# Side-chain chemistry of a minibinder against a bacterial acyl carrier protein

The site on this bacterial acyl carrier protein poses a mixed chemical problem: methionine, leucine and phenylalanine side chains lie close to hydroxyls, amides and carboxylates. A binder must cover the nonpolar surface without leaving nearby polar groups short of partners. The starting design, an 88-residue minibinder, meets the site with its first helix.

Target sequence: MTFKYIIYIVEGNFINNEHRVMDKLITKYNLIFEEIFKIKVTDENKSRLVYKKYSQWDSLAQMTLIQSIEETFRIMIPFDEMMCIDSYEHGLDYLTDKLK

Starting binder sequence: SIDEVLRALNKAEKIMLRLLEFGKREMREVKEAIRVAEEAGAPEEEMEELRADKRNIEEQQRANAEAYKAFRPVKAAAEAIRAGQSSQ

Here is the predicted structure of the unmutated complex.
Amino acid sequence: MTFKYIIYIVEGNFINNEHRVMDKLITKYNLIFEEIFKIKVTDENKSRLVYKKYSQWDSLAQMTLIQSIEETFRIMIPFDEMMCIDSYEHGLDYLTDKLK
Amino acid sequence: SIDEVLRALNKAEKIMLRLLEFGKREMREVKEAIRVAEEAGAPEEEMEELRADKRNIEEQQRANAEAYKAFRPVKAAAEAIRAGQSSQ
């Protein structure tokens, strides 16, 4: 029983740590959008944050966004992968995969 | 400080160079889209939208190239100022 109980505690702490890491990631990611577009990211407006569909998200904003992501998360985004980040949702998916 | 100015100029330069490279990719892609649409026999309305896109990309490329051309002497002047400060 004691060994099995210790395993449950370790597994619970691992799951909680992953949730906290993801929450920090989403917070930083949202701040990038909020600073560049001067908005508050909400569950309602995420679907409208799409490259060249959202009026402020032009090519200049795209390169600014890419650079902000690279600086914030200390990664390098290859040129041929930059357009994987063509919406809020796709950019978040790309980022979570890159940081694994 | 001049070091802070140069750090900001270097960040701006990186964005401008990526924007110029991205414009080259956009041009390649719109040319291919036009070629494919012509082969598929797309309606003239659709072809005119693609040609308008191509014209917009060309204008953006020209504007971005002119902006970078104007940027270069500004950065060079900042580098010269820093070099003069180091010489004392």

All structures are models, and each gain, loss or preservation of binding is computed rather than measured. Every trial edits the binder and is compared with the parent sequence, the best design up to that point.

## The middle of the binding helix

Trial 1 makes the edits Leu19Pro + Phe22His. Binder Leu19 packs against target Ser59, Leu60 and Met63, and binder Phe22 against target Ser59, Met63, Phe79 and Met83. Predicted binding is greatly reduced, and no reliable pose emerges. Proline may distort the helix and histidine may be too polar for the methionines, but their effects cannot be separated.

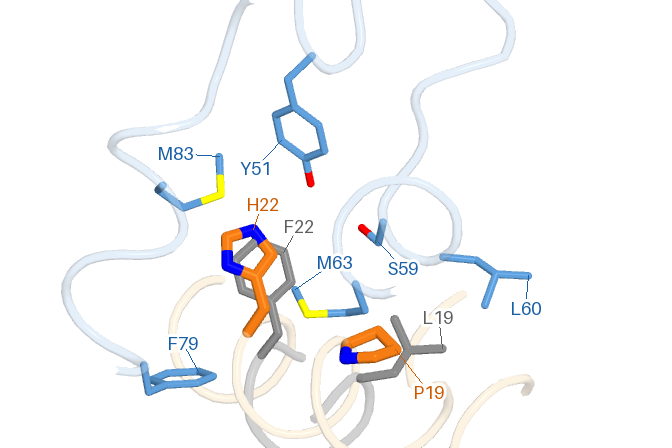
Leu19Pro + Phe22His overlaid on the parent pose near target Ser59, Leu60, Met63 and Phe79, with old side chains gray, new ones orange and target residues blue. Only one of the repeated predictions is pictured each time, with dashes for its possible hydrogen bonds; a bond that most other predictions lack is treated as absent in the text.

Trial 2 combines Ile15Gln + Glu26Leu. Binder Ile15 rests on target Met63, Thr64 and Gln67, while binder Glu26 only grazes target Lys52. The variant is far inferior by the score and cannot be placed with confidence. An amide may suit the isoleucine's position poorly, though the lost carboxylate could also contribute.

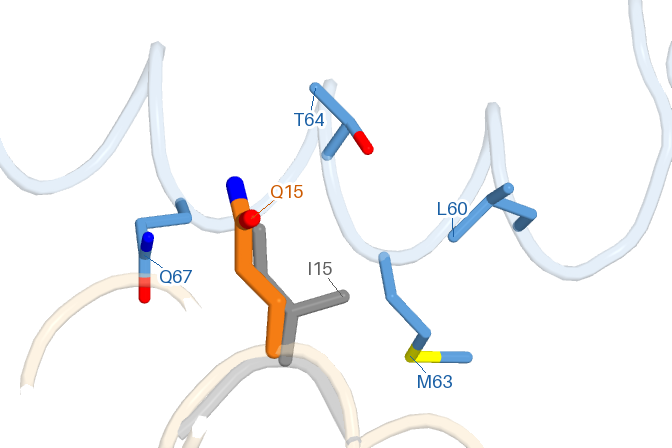
Ile15Gln overlaid on the parent pose, with target Met63, Thr64 and Gln67.

In trial 3, Leu19Ile + Arg25Asn replaces the leucine lying on target Ser59, Leu60 and Met63 and the arginine lying on target Phe79. The pair is predicted to weaken binding severely, leaving no dependable pose. Isoleucine branches closer to the backbone than leucine, and asparagine has less reach than arginine; either change could spoil the fit.

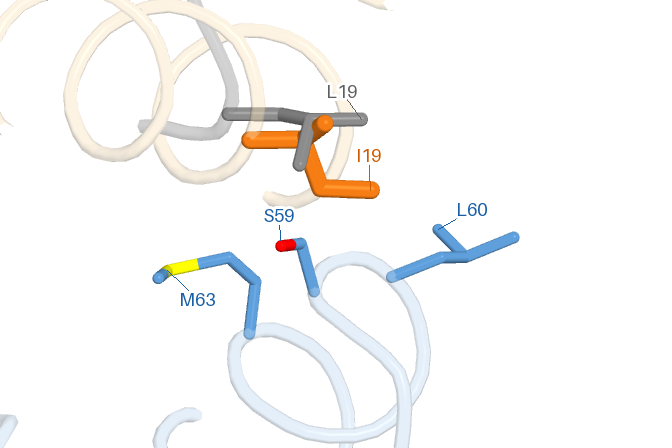
Leu19Ile overlaid on the parent pose, with target Ser59, Leu60 and Met63.

Trial 4 tests Ile15Tyr at the contact with target Met63, Thr64 and Gln67. This edit is predicted to be highly damaging, and the binder's placement becomes uncertain. The aromatic ring is probably too bulky for a space that accommodates isoleucine.

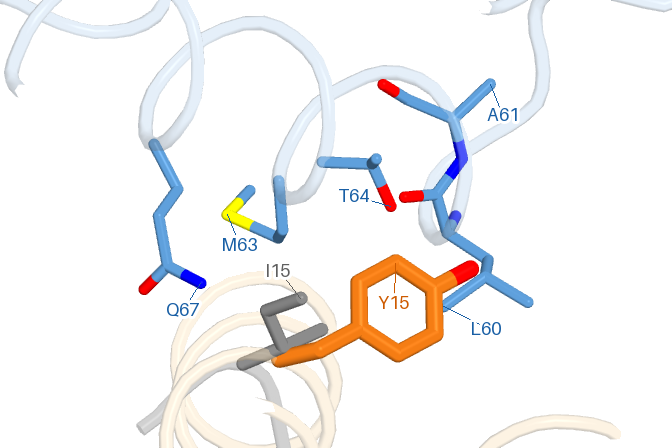
Ile15Tyr overlaid on the parent pose, with target Leu60, Met63, Thr64 and Gln67.

## The charged flanks

Trial 5 introduces Glu21Arg, reversing the charge of a binder residue that lies against target Phe79. The variant is superior by the score and becomes the parent sequence. Arginine touches the same ring and finds no new partner, so the contacts do not explain the gain.

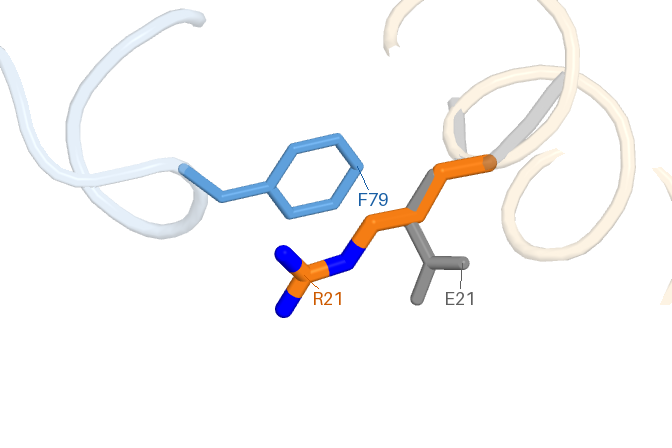
Glu21Arg beside target Phe79.

Trial 6 applies Lys11Arg + Lys14Arg. Binder Lys11 has a backbone hydrogen bond with target Gln67, and both packs and forms a salt bridge with target Glu71; binder Lys14 pairs with target Glu70. Predicted binding is improved, and both edits are carried forward. The salt bridges persist, both arginines lie against target Gln67, and Arg11 trades the backbone bond for a hydrogen bond to target Ser68. The broad guanidinium groups plausibly engage this polar patch more fully than lysine amines, although neither edit can be credited alone.

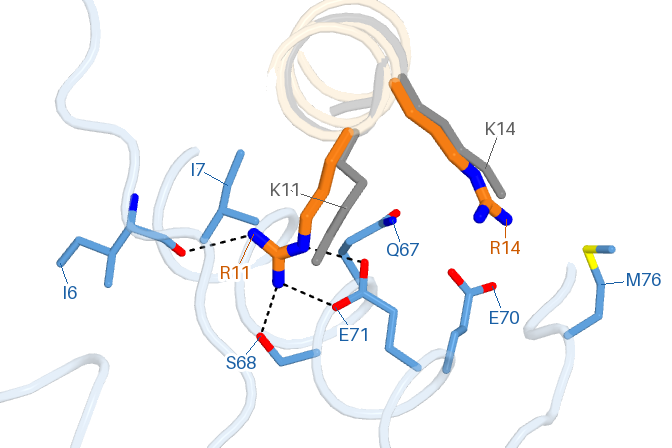
Lys11Arg + Lys14Arg, with the old binder overlaid on the new pose near target Gln67, Ser68, Glu70 and Glu71.

Trial 7 pairs Arg11Val + Arg21Phe. Binder Arg11 engages target Gln67, Ser68 and Glu71, and binder Arg21 leans on target Phe79. The result is far inferior by the score. Valine keeps only the contact with target Gln67, and the new phenylalanine scarcely reaches target Phe79. Losing the salt bridge and hydrogen bond is a likely cost, but the edit at position 21 may share the blame.

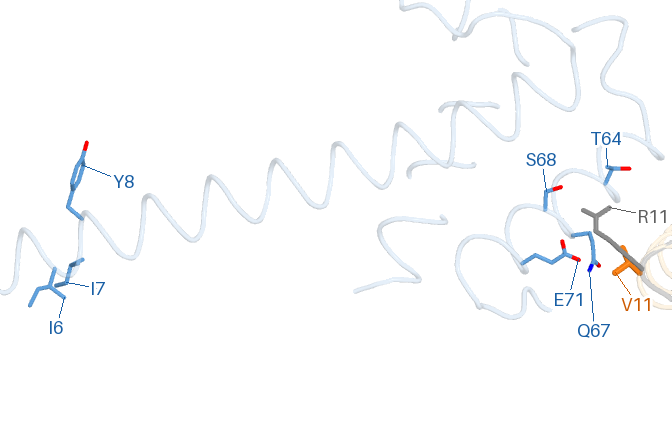
Arg11Val, with target Gln67, Ser68 and Glu71.

## The surface around target Ser59 and Met63

Trial 8 makes Ile15Gln alone, replacing the side chain that covers target Met63, Thr64 and Gln67. Predicted binding is sharply reduced, with no trustworthy pose. The glutamine is thus sufficient for a loss like that of trial 2, probably because it puts a flexible, polar group where compact hydrocarbon fits.

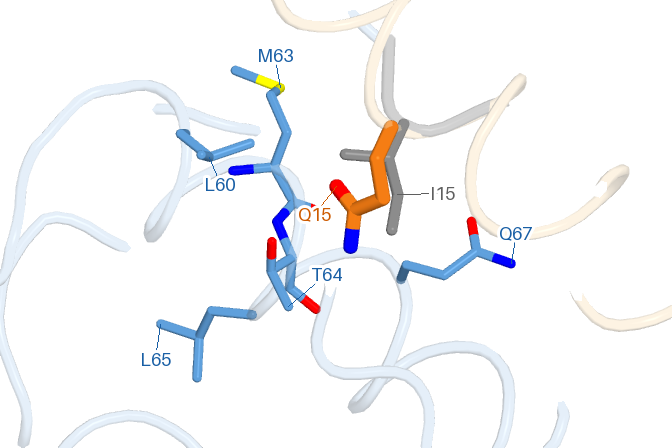
Ile15Gln overlaid on the parent pose, with target Leu60, Met63, Thr64 and Gln67.

Trial 9 joins Leu19His + Ala67Tyr. Binder Leu19 contacts target Ser59, Leu60 and Met63, whereas binder Ala67, in the second helix, has no consistent target contact. Together the edits are predicted to be very damaging, and no convincing complex forms in the model. A polar ring at the interface is the more obvious suspect, but tyrosine might also disturb the binder's fold.

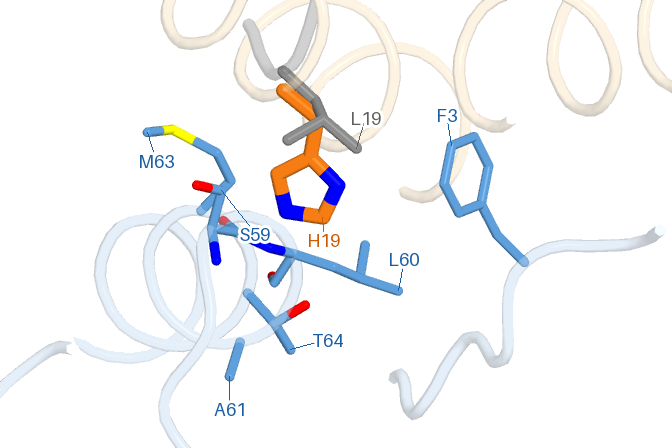
Leu19His overlaid on the parent pose, with target Ser59, Leu60 and Met63.

In trial 10, Phe22Tyr adds a hydroxyl to the ring that sits among target Ser59, Met63, Phe79 and Met83. The edit is predicted to weaken binding greatly, and the pose is no longer well defined. The hydroxyl may lack room, or be buried without a hydrogen-bonding partner.

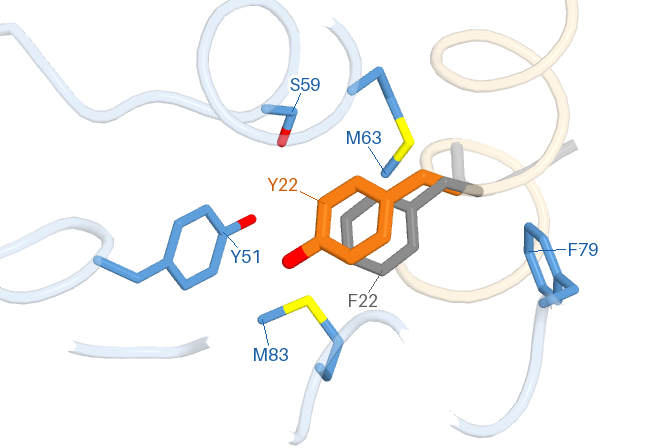
Phe22Tyr overlaid on the parent pose, with target Ser59, Met63, Phe79 and Met83.

Trial 11 places Gly23Leu at a binder position with no persistent target contact. It is predicted to be advantageous and enters the parent sequence. The leucine only brushes target Ser59, but its neighbours change. Binder Glu26 gains hydrogen bonds to target Tyr51 and Ser59, and binder Arg18 leaves target Met63 and bonds to the backbone of target Ile77. Leucine favors helices more than glycine does, so the benefit may be indirect, through a steadier helix.

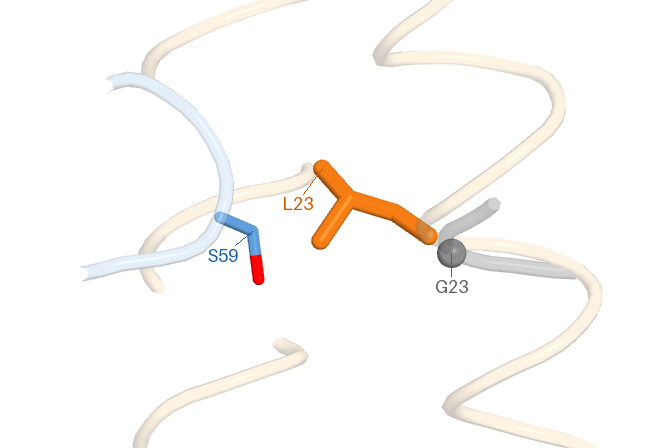
Gly23Leu beside target Ser59.

## Contacts with target Phe79 and Gln67

Trial 12, Arg21Glu, restores the original residue at the contact with target Phe79. Predicted binding is essentially unchanged, and the parent keeps its arginine. Glutamate lies on the same ring. The advantage seen in trial 5 does not recur in this background, which argues against a firm charge preference.

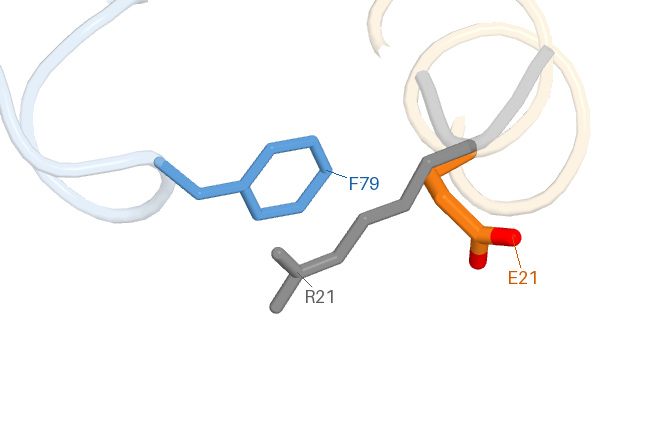
Arg21Glu beside target Phe79.

Trial 13 tests Ile15Thr, where the parent's isoleucine now packs against target Gln67. The variant is markedly inferior by the score. Threonine forms a hydrogen bond to that glutamine, but binder Arg14 stops packing on it, and binder Arg18 loses its bonds to target Gln67 and the Ile77 backbone. Threonine keeps the branching of isoleucine while being smaller and polar, and its new bond apparently cannot offset the disruption nearby.

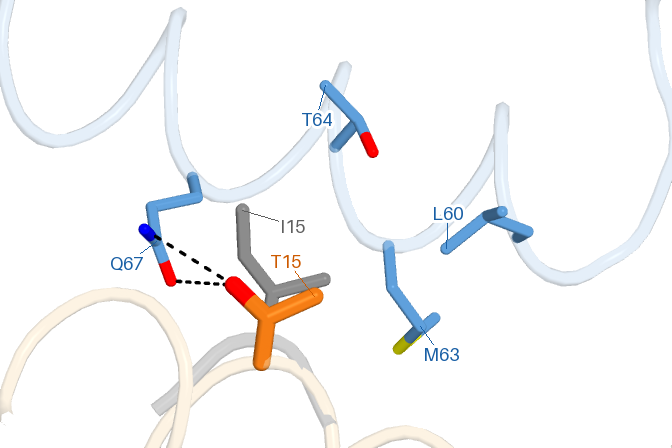
Ile15Thr, with target Met63, Thr64 and Gln67.

Trial 14 exchanges one basic residue for another against target Phe79, with Arg21Lys. The edit is predicted to be tolerated, with no clear gain, and is not adopted. Lysine preserves the contact. The methylene groups shared by lysine, arginine and glutamate may be all this contact needs.

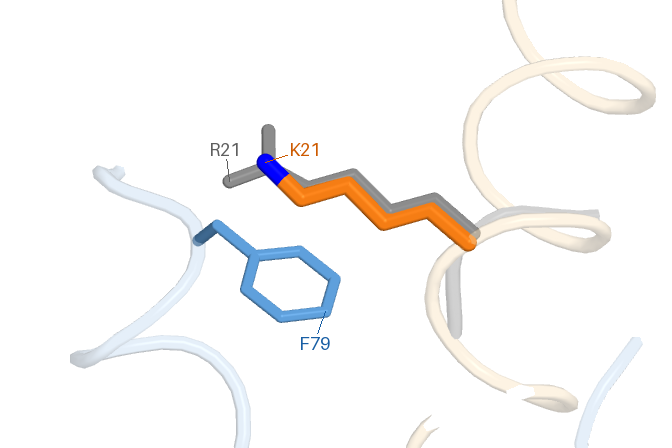
Arg21Lys beside target Phe79.

Trial 15 introduces Arg25Trp. In the parent, binder Arg25 packs on target Phe79 and forms a salt bridge with target Asp80. The edit is predicted to strengthen binding and is retained. Tryptophan gives up the salt bridge but covers target Phe79 and Met83, while binder Phe22 gains contact with target Gln62. Burying more nonpolar surface under the indole probably outweighs an ion pair at the rim.

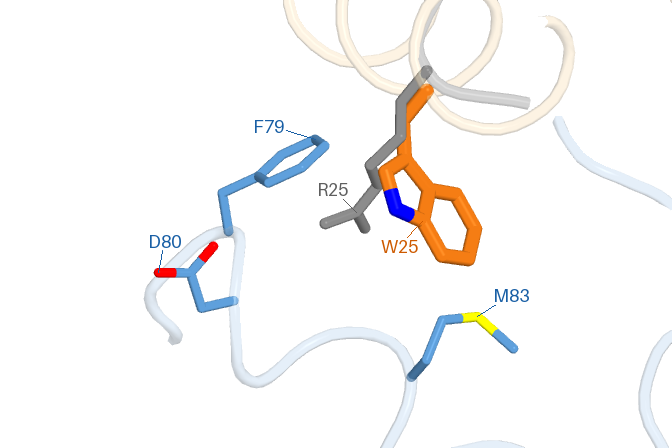
Arg25Trp, with target Phe79, Asp80 and Met83.

## The stretch from target Ser59 to Glu70

Trial 16 puts Leu19Asp against target Ser59, Leu60 and Met63, where the leucine packs. Predicted binding is drastically reduced, and the model yields no credible pose. Aspartate probably sacrifices hydrophobic contact and forces a charge out of water with nothing to neutralize it.

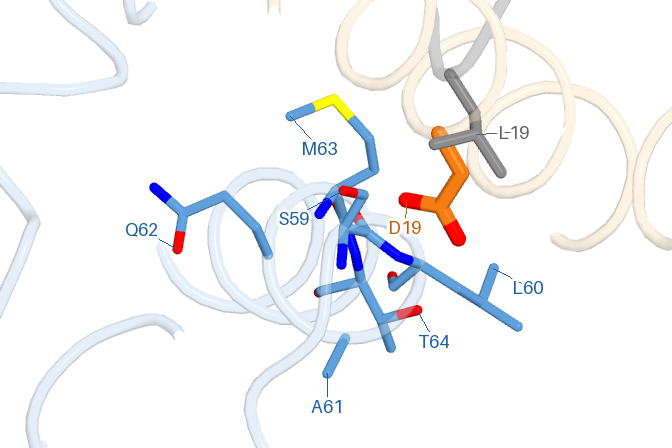
Leu19Asp overlaid on the parent pose, with target Ser59, Leu60 and Met63.

Trial 17 combines Arg14Lys + Arg18Asn. Both binder arginines form hydrogen bonds with target Gln67 and salt bridges with target Glu70; Arg14 also packs on the glutamine, and Arg18 bonds to the backbone of target Ile77. The variant is inferior by the score and is set aside. Lysine keeps the packing and salt bridge but loses the hydrogen bond, while asparagine only rests on target Met63. The thinner polar network probably explains the decline, though each edit's share is unknown.

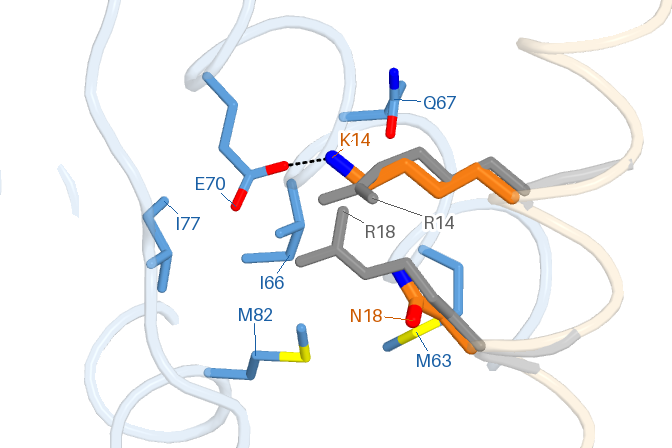
Arg14Lys + Arg18Asn, with target Met63, Gln67, Glu70 and Ile77.

## The interface as a whole

The best design is that of trial 15, carrying Lys11Arg + Lys14Arg + Glu21Arg + Gly23Leu + Arg25Trp. It is far superior to the starting design by the score, and its interface is predicted with confidence.

Final binder sequence: SIDEVLRALNRAERIMLRLLRFLKWEMREVKEAIRVAEEAGAPEEEMEELRADKRNIEEQQRANAEAYKAFRPVKAAAEAIRAGQSSQ

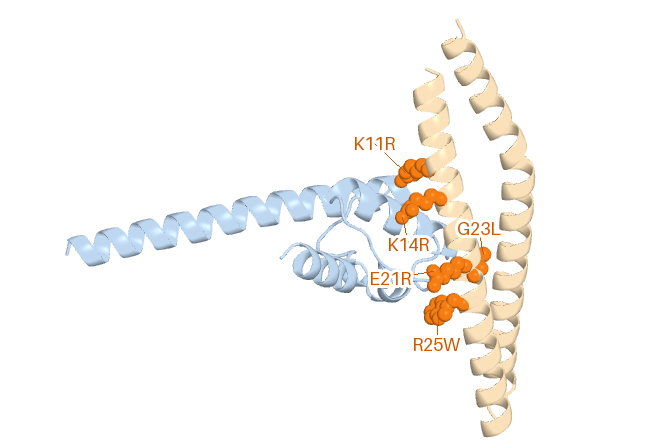
The final complex, with the target pale blue, the binder pale orange and side chains that differ from the start as orange spheres.

The predictions favor a closely fitted nonpolar core on the binder's first helix: Ile15 against target Thr64 and Gln67, Leu19 against target Ser59, Leu60 and Met63, and Phe22 among target Met63, Phe79 and Met83. Binder Trp25 extends this cover, and leucine is preferred to glycine at position 23, perhaps for helix stability.

Around the core, they favor long polar side chains: arginines at binder positions 11, 14 and 18 facing target Gln67, Glu70 and Glu71, though these are edited only in pairs. Binder Glu26 bonds to target Tyr51, Lys52 and Ser59, but is never tested alone. Position 21 accepts arginine, lysine or glutamate.

The predictions disfavor polar or oversized residues at binder position 15, aspartate at 19 and even an added hydroxyl at 22. With less certainty, they also argue against reshaping Leu19 or replacing the arginines at 11 and 18 with short side chains.